Student: The target is bacterial Immunity protein 7: MIEVNGWAVIRESYKEEDDDNELLNSIVKQIESKLNELDYRNEFYSLKCLNGTYHLSIMVNHNHRTVTEHVIDFFKWIAQISKGSYGIMYVQDDEDIERGNEDKFKVWSMKKGKVVELNDIYLSPLNPEIEE

The starting nanobody, numbered sequentially along its chain, is: QVQLVESGGGVVQAGGSLRLSCAASGSGVSILVMAWYRQAPGNVRRLVAAISMGFGRTNYEDSVRGRFTISRDNAENTVSLQMNSLKPEDTAIYYCNVDALIRGESDVYESWGQGTQVTVSS

Backbone model:
Amino acid sequence: MIEVNGWAVIRESYKEEDDDNELLNSIVKQIESKLNELDYRNEFYSLKCLNGTYHLSIMVNHNHRTVTEHVIDFFKWIAQISKGSYGIMYVQDDEDIERGNEDKFKVWSMKKGKVVELNDIYLSPLNPEIEE
Amino acid sequence: QVQLVESGGGVVQAGGSLRLSCAASGSGVSILVMAWYRQAPGNVRRLVAAISMGFGRTNYEDSVRGRFTISRDNAENTVSLQMNSLKPEDTAIYYCNVDALIRGESDVYESWGQGTQVTVSS
């Protein structure tokens, strides 16, 4: 079973002096268009404007890594089109035995137009031994 | 559910080329990934190439990298495999593979084509 939980704040620039509402609106329209193209956005993704700020949430519980690969591709695409966006995505795959990840999260961090895969130091391991 | 129509196999001399095609169809279907696998006699079925239908990301088996090209047509839900510089070791049954989401269902559906023989003679 694969569990994905993540979010991003959508911003056109990571520097305040470079804020551009027209660019932000263009980015948001691109995201909305891509979600419509993907045809299942309401099951995986939510894009909301809250108090003037656009928030993307990601929630997936699935049994197939192809879905995880798709979600990671989407996260990377967001970073590519919106250099100011930042966010984080926690991925747990209890069947990723080959990489030793069956009992821990992998973290995908978004900032400054890049997405980086990291080991989780906050929640992992999921099943710690009590005596340790 | 998801129906696959494959075409393009055959017999070709070493150094030649073939183009395989696979079209996917089904009601309420979103195609995530289309791929080609191959199986030589006495061996397990192995990935040859795959493409993300939403983002165009490709993945290739090392032995075919630079010789084979996978491409997509999202309007037709079709994937093609252009196979150049073919070698006798490319001889196998080639299978189209699809991972899809079906509207209203929570699981990914994997579908396989019937297989297409590719034979490369020396």

Tutor: All the structures and outcomes we discuss are computed predictions, not measurements.

Student: Is the binder mutant S30N/L101I predicted to be better, worse or the same as the starting design?

Tutor: Worse, so the start remains the incumbent. Binder S30 in CDR1 and L101 in CDR3 both rest against target Y40, and L101 also meets target F44. The mutant has no reliable placement, so neither the larger amide nor the shifted branch can be singled out.

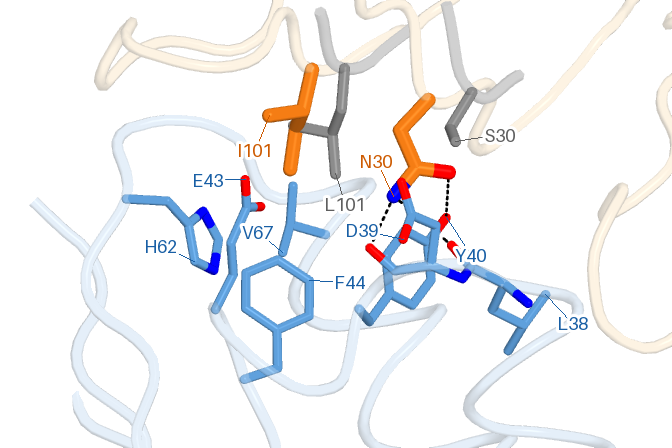
S30N/L101I is shown near target Y40 and F44, with old side chains gray, new ones orange and target residues blue. Throughout, dashed lines are the polar contacts of just the one model drawn; the text follows the consensus of the predictions, so the two can differ.

Student: Is G54P predicted to strengthen or weaken binding?

Tutor: To strengthen it, and this mutant becomes the incumbent. In CDR2, proline keeps glycine's backbone hydrogen bond to target K34 and adds packing against target L38. Its ring probably helps by covering that nonpolar side chain, and may also steady the loop.

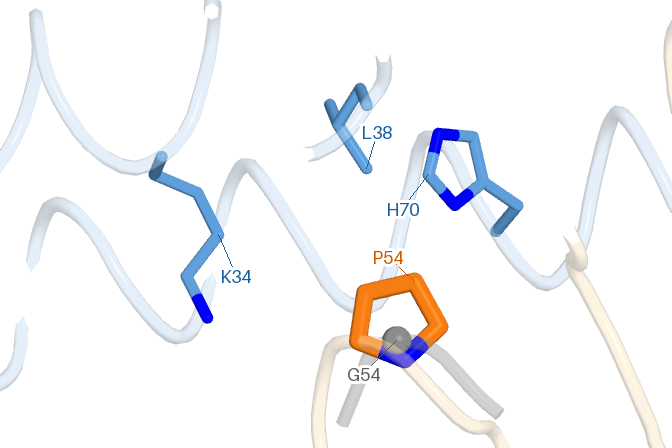
G54P is shown with target K34, L38 and H70.

Student: Is L32F/E105K expected to bind more tightly than the incumbent?

Tutor: No, predicted binding is far weaker, and both substitutions are dropped. Binder L32 lies against target T66 and H70, while binder E105 has no lasting partner. Phenylalanine may crowd the site, or the charge reversal may hurt, but without a trustworthy bound structure the cause stays open.

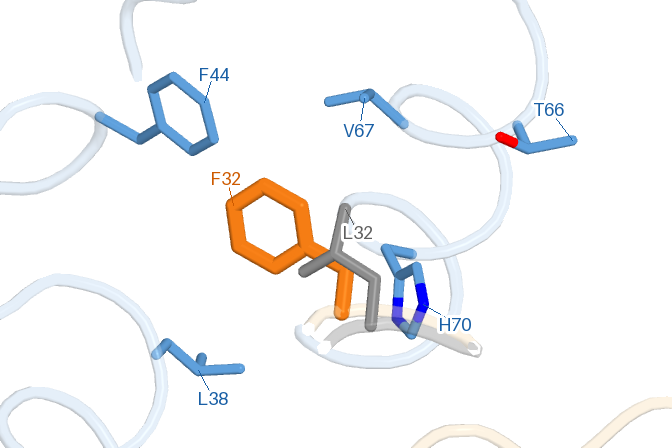
L32F is shown with target L38, T66 and H70.

Student: With S106P/V108A, does the modelled binder become less sticky?

Tutor: Yes, much less, so the incumbent stays. Binder S106 makes a backbone hydrogen bond to target H62, and binder V108 touches target H62 and H64. Proline only grazes H62, and alanine reaches just H64. Proline lacks a backbone NH and alanine is short, so either could loosen this stretch of CDR3.

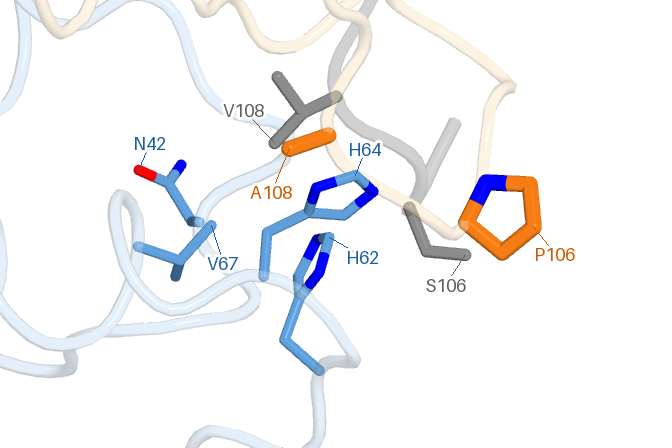
S106P/V108A is shown with target H62 and H64.

Student: Is F55E tolerated without loss of predicted affinity?

Tutor: No, the predicted loss is large, and F55 stays. This CDR2 ring sits among target K34, H70, D73, F74 and W77, whereas the mutant finds no convincing fit. Glutamate probably suffers from bringing a charge into a largely aromatic pocket, beside the already negative D73.

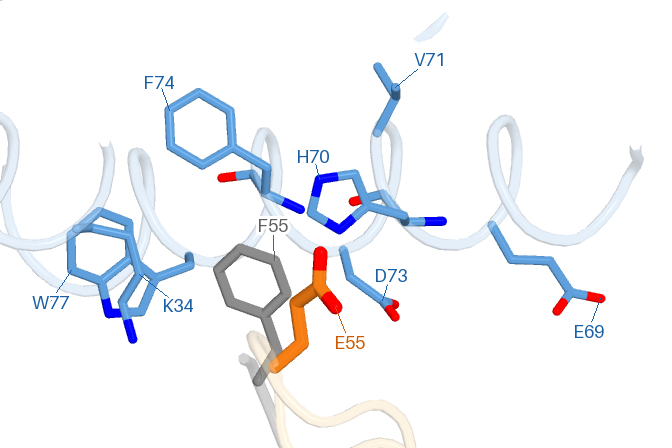
F55E is overlaid on the earlier design's pose, with target K34, D73, F74 and W77.

Student: After S30L/R57F, is the binder predicted to attach better than before?

Tutor: Yes, and both join G54P in the incumbent. Binder L30 gives up serine's hydrogen bond to the backbone of target L38, packing against that residue while still touching target Y40. Binder F57 loses arginine's salt bridge to target D73 but spreads across target D73, K76, W77 and Q80. Elsewhere, binder V108 leaves target H62. Broader nonpolar contact seems to outweigh the losses, though neither substitution can claim the gain alone.

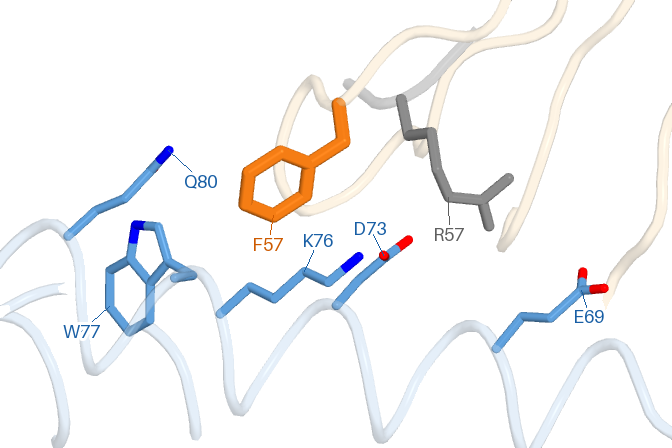
R57F is shown with target D73, K76, W77 and Q80.

Student: Does D99V/S106M come out better, worse or the same in predicted binding?

Tutor: About the same, so it is not adopted. Binder V99 still touches target T66 but lacks aspartate's hydrogen bond to it. Binder M106 keeps the backbone bond to target H62 and adds contact with target F44. The effects may cancel, or both may be small.

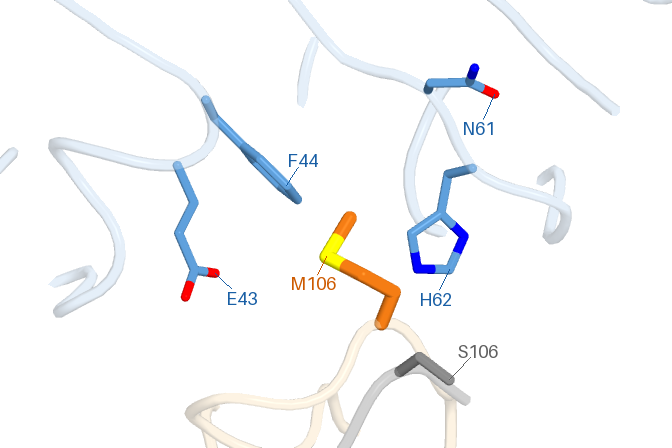
S106M is shown with target E43, F44 and H62.

Student: Is F55P/L101M predicted to strengthen or weaken binding?

Tutor: To weaken it greatly, so the incumbent holds. Binder F55 fills the aromatic pocket and binder L101 meets target Y40 and V67, but the mutant cannot be placed with confidence. Proline could leave the pocket underfilled and distort CDR2, although methionine may contribute too.

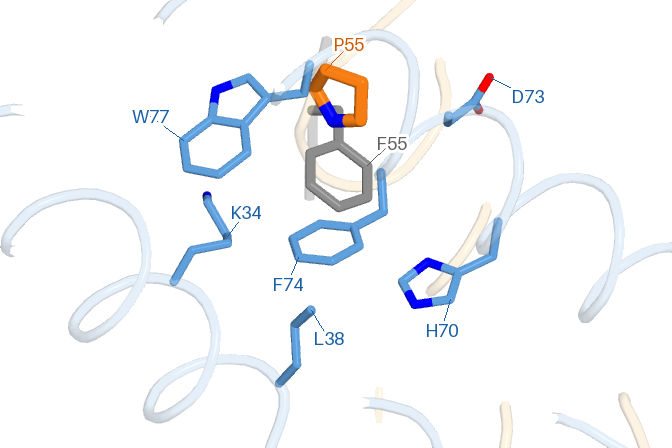
F55P is overlaid on the earlier design's pose, with target H70, F74 and W77.

Student: Does F55M/D99T bind more tightly than the incumbent in the predictions?

Tutor: No, computed binding is weaker, and it is set aside. Binder M55 stays in the pocket, losing target H70 and gaining target L38. Binder T99 touches target T66 without the hydrogen bond. A flexible chain may replace a flat ring imperfectly, but either substitution could be responsible.

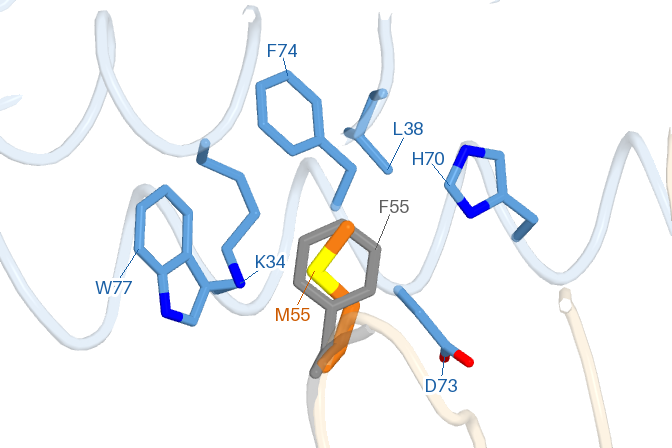
F55M is shown with target L38, H70, F74 and W77.

Student: With F55H/F57Y, is the binder expected to become less sticky?

Tutor: Yes, far less, and both phenylalanines stay. In the incumbent they share target D73 and W77, while the mutant has no dependable bound arrangement. Both replacements are aromatic but more polar, suggesting that a ring alone is not enough at one or both positions.

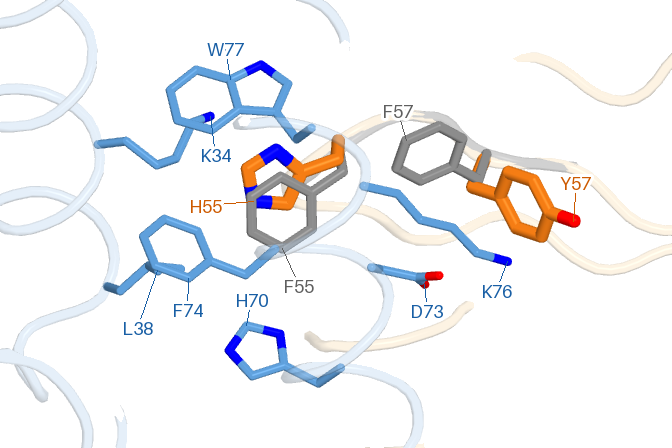
F55H/F57Y is overlaid on the earlier design's pose, with target D73, K76 and W77.

Student: Is G104V tolerated without loss of computed affinity?

Tutor: Yes, predicted affinity is essentially unchanged, and the incumbent stays. Binder G104 has no steady contact, and valine merely brushes target R41, probably burying too little surface to matter here.

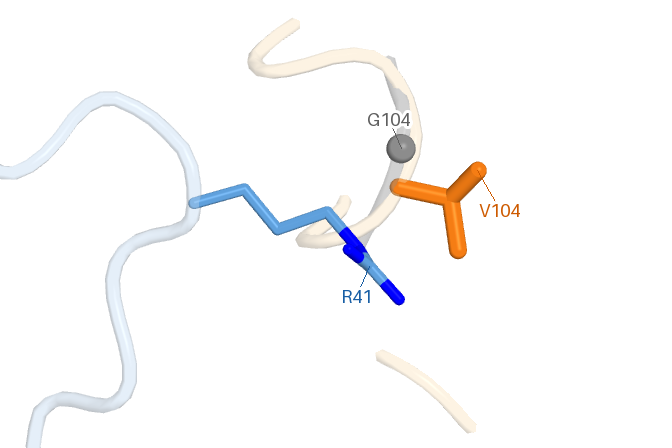
G104V is shown with target R41.

Student: After S106M alone, does the modelled binder attach better?

Tutor: No, about as before, so it is not kept. Methionine reaches target F44, and binder F55 picks up target L38, but serine's backbone bond to target H62 is gone. That looks like an even trade.

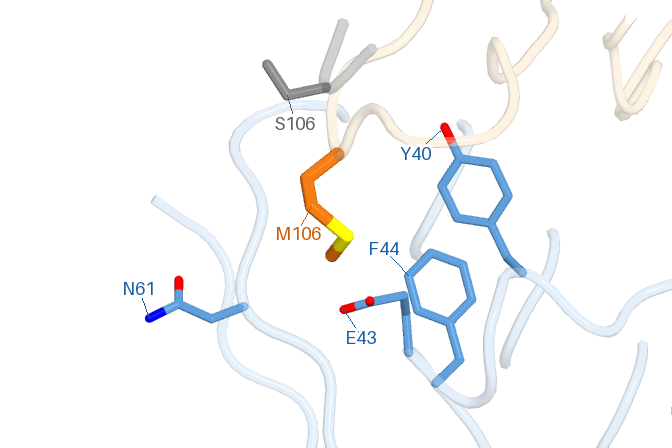
S106M is shown with target Y40, E43 and F44.

Student: Is F55H/V108S predicted to be better, worse or the same?

Tutor: Far worse, and it is discarded. Binder F55 occupies its pocket and binder V108 leans on target H64, but the mutant's position is unresolved. Both substitutions make nonpolar contacts more polar. Histidine at 55 again accompanies a large loss, though again with a second substitution.

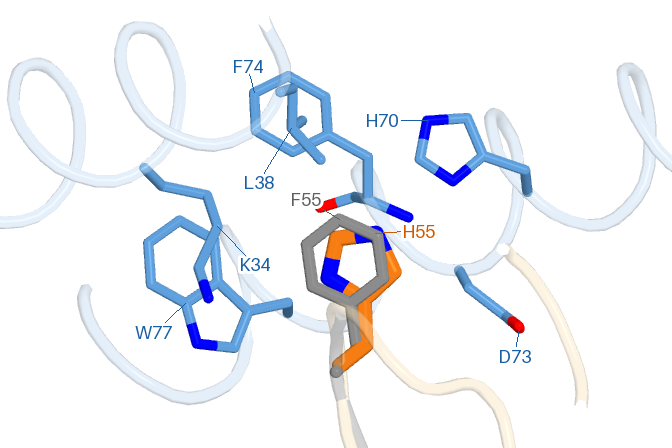
F55H is overlaid on the earlier design's pose, with target H70, F74 and W77.

Student: Is D99V alone predicted to strengthen or weaken binding?

Tutor: Neither; predicted binding stays about the same, and D99 remains. Valine keeps the packing against target T66 without the hydrogen bond, so that bond appears dispensable when contact is maintained. Since threonine has a similar shape, this also points tentatively to methionine in F55M/D99T.

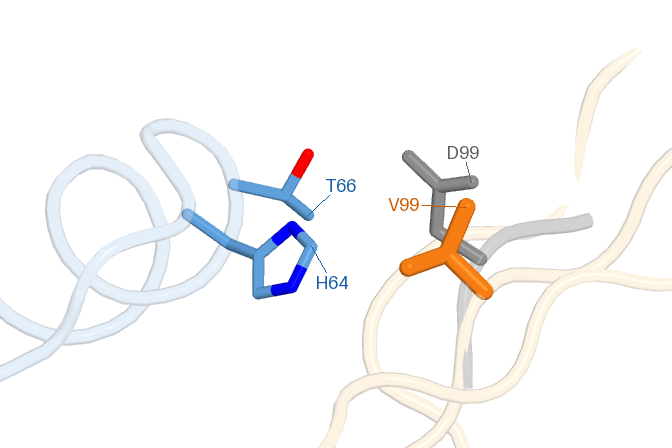
D99V is shown with target H64 and T66.

Student: Is S52K/D99S expected to bind more tightly than the incumbent?

Tutor: No, predicted binding is far weaker, and neither is kept. Binder S52 hardly reaches target D73, whereas lysine packs against it and forms a salt bridge. Binder L30 and L101 also gain target R41, but binder S99 loses hold of target T66 altogether. That loss, or the cost of confining lysine, may outweigh the gains, though the contacts do not readily explain so large a drop.

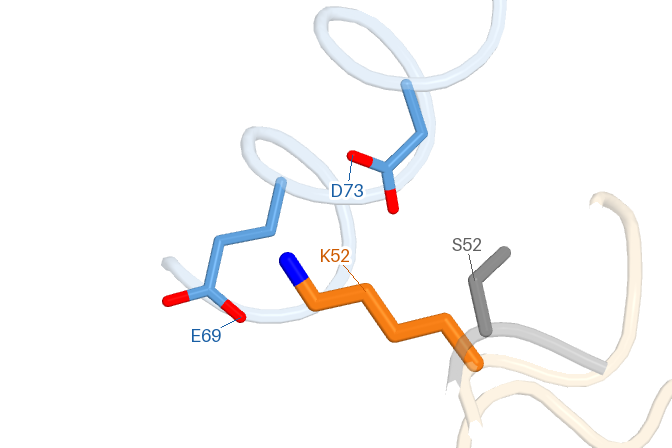
S52K is shown with target E69 and D73.

Student: With G104V/S106M, does the modelled binder become less sticky?

Tutor: No, it is predicted to be stickier and becomes the incumbent. Binder V104 only skims target R41, where glycine had no stable contact, while binder M106 lies against target E43 and F44 and retains the backbone bond to target H62. Binder F55 gains target L38, and binder R103 hydrogen bonds to the backbone of target E37, although binder L30 and L101 both leave target Y40. Each substitution is neutral alone, so together they may settle CDR3 differently.

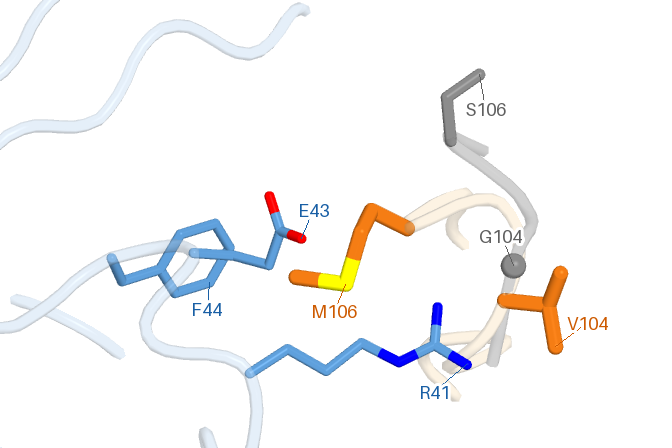
G104V/S106M is shown with target R41, E43 and F44.

Student: Is P54L/F57R tolerated without loss of predicted affinity?

Tutor: No, predicted affinity falls sharply, and the incumbent stands. Binder L54 still meets target L38 and H70 but loses the backbone bond to target K34. Binder R57 regains the salt bridge to target D73 while giving up target K76, W77 and Q80, and binder V33 gains target T66. Losing proline's rigidity, the ring's broad contact, or both could explain it.

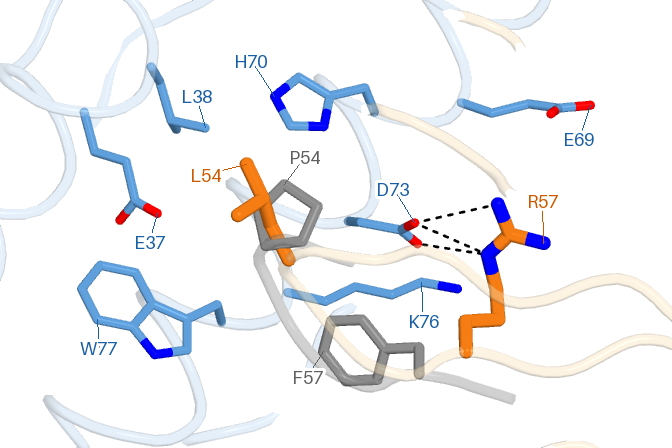
P54L/F57R is shown with target L38, H70, D73 and W77.

Student: Which design is best overall?

Tutor: The one carrying S30L/G54P/R57F/G104V/S106M: QVQLVESGGGVVQAGGSLRLSCAASGSGVLILVMAWYRQAPGNVRRLVAAISMPFGFTNYEDSVRGRFTISRDNAENTVSLQMNSLKPEDTAIYYCNVDALIRVEMDVYESWGQGTQVTVSS

It is predicted to bind far better than the start, with moderate confidence in the modelled interface.

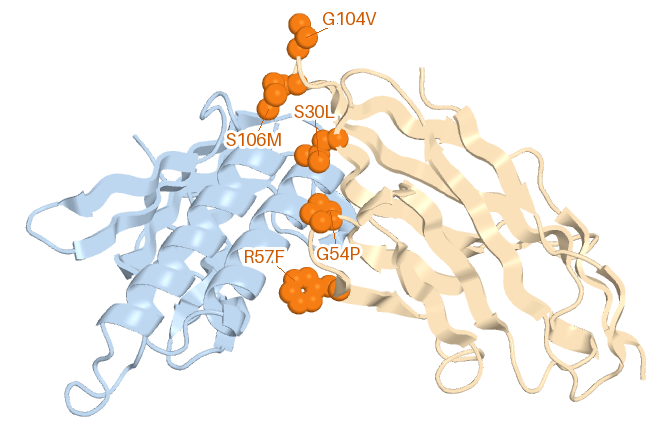
The final complex is shown with the target pale blue, the binder pale orange and side chains that differ from the start as orange spheres.

Student: What does this target want from a binder?

Tutor: The predictions favor a nonpolar CDR2 against the target's helices. Binder F55 fills the pocket around target H70, F74 and W77, and every mutant replacing it fares worse, though only F55E isolates the position. Proline suits binder position 54, beside target L38. Phenylalanine at 57, across target K76 and W77, and leucine at 30, against target L38, are favored as a pair, while binder L32 covers target T66 and H70.

In CDR3, they favor V104 together with M106, which reaches target F44 while keeping the backbone bond to target H62. Binder position 99 accepts aspartate or valine against target T66, and binder V108 supplies contact with target H64.

They argue against glutamate at 55 and, less certainly because the substitutions come in pairs, against polar rings at 55 and 57, proline at 55 or 106, and smaller side chains at 99 or 108. A salt bridge to target D73 is no guarantee of improvement: the favored designs cover the surface around it with nonpolar rings.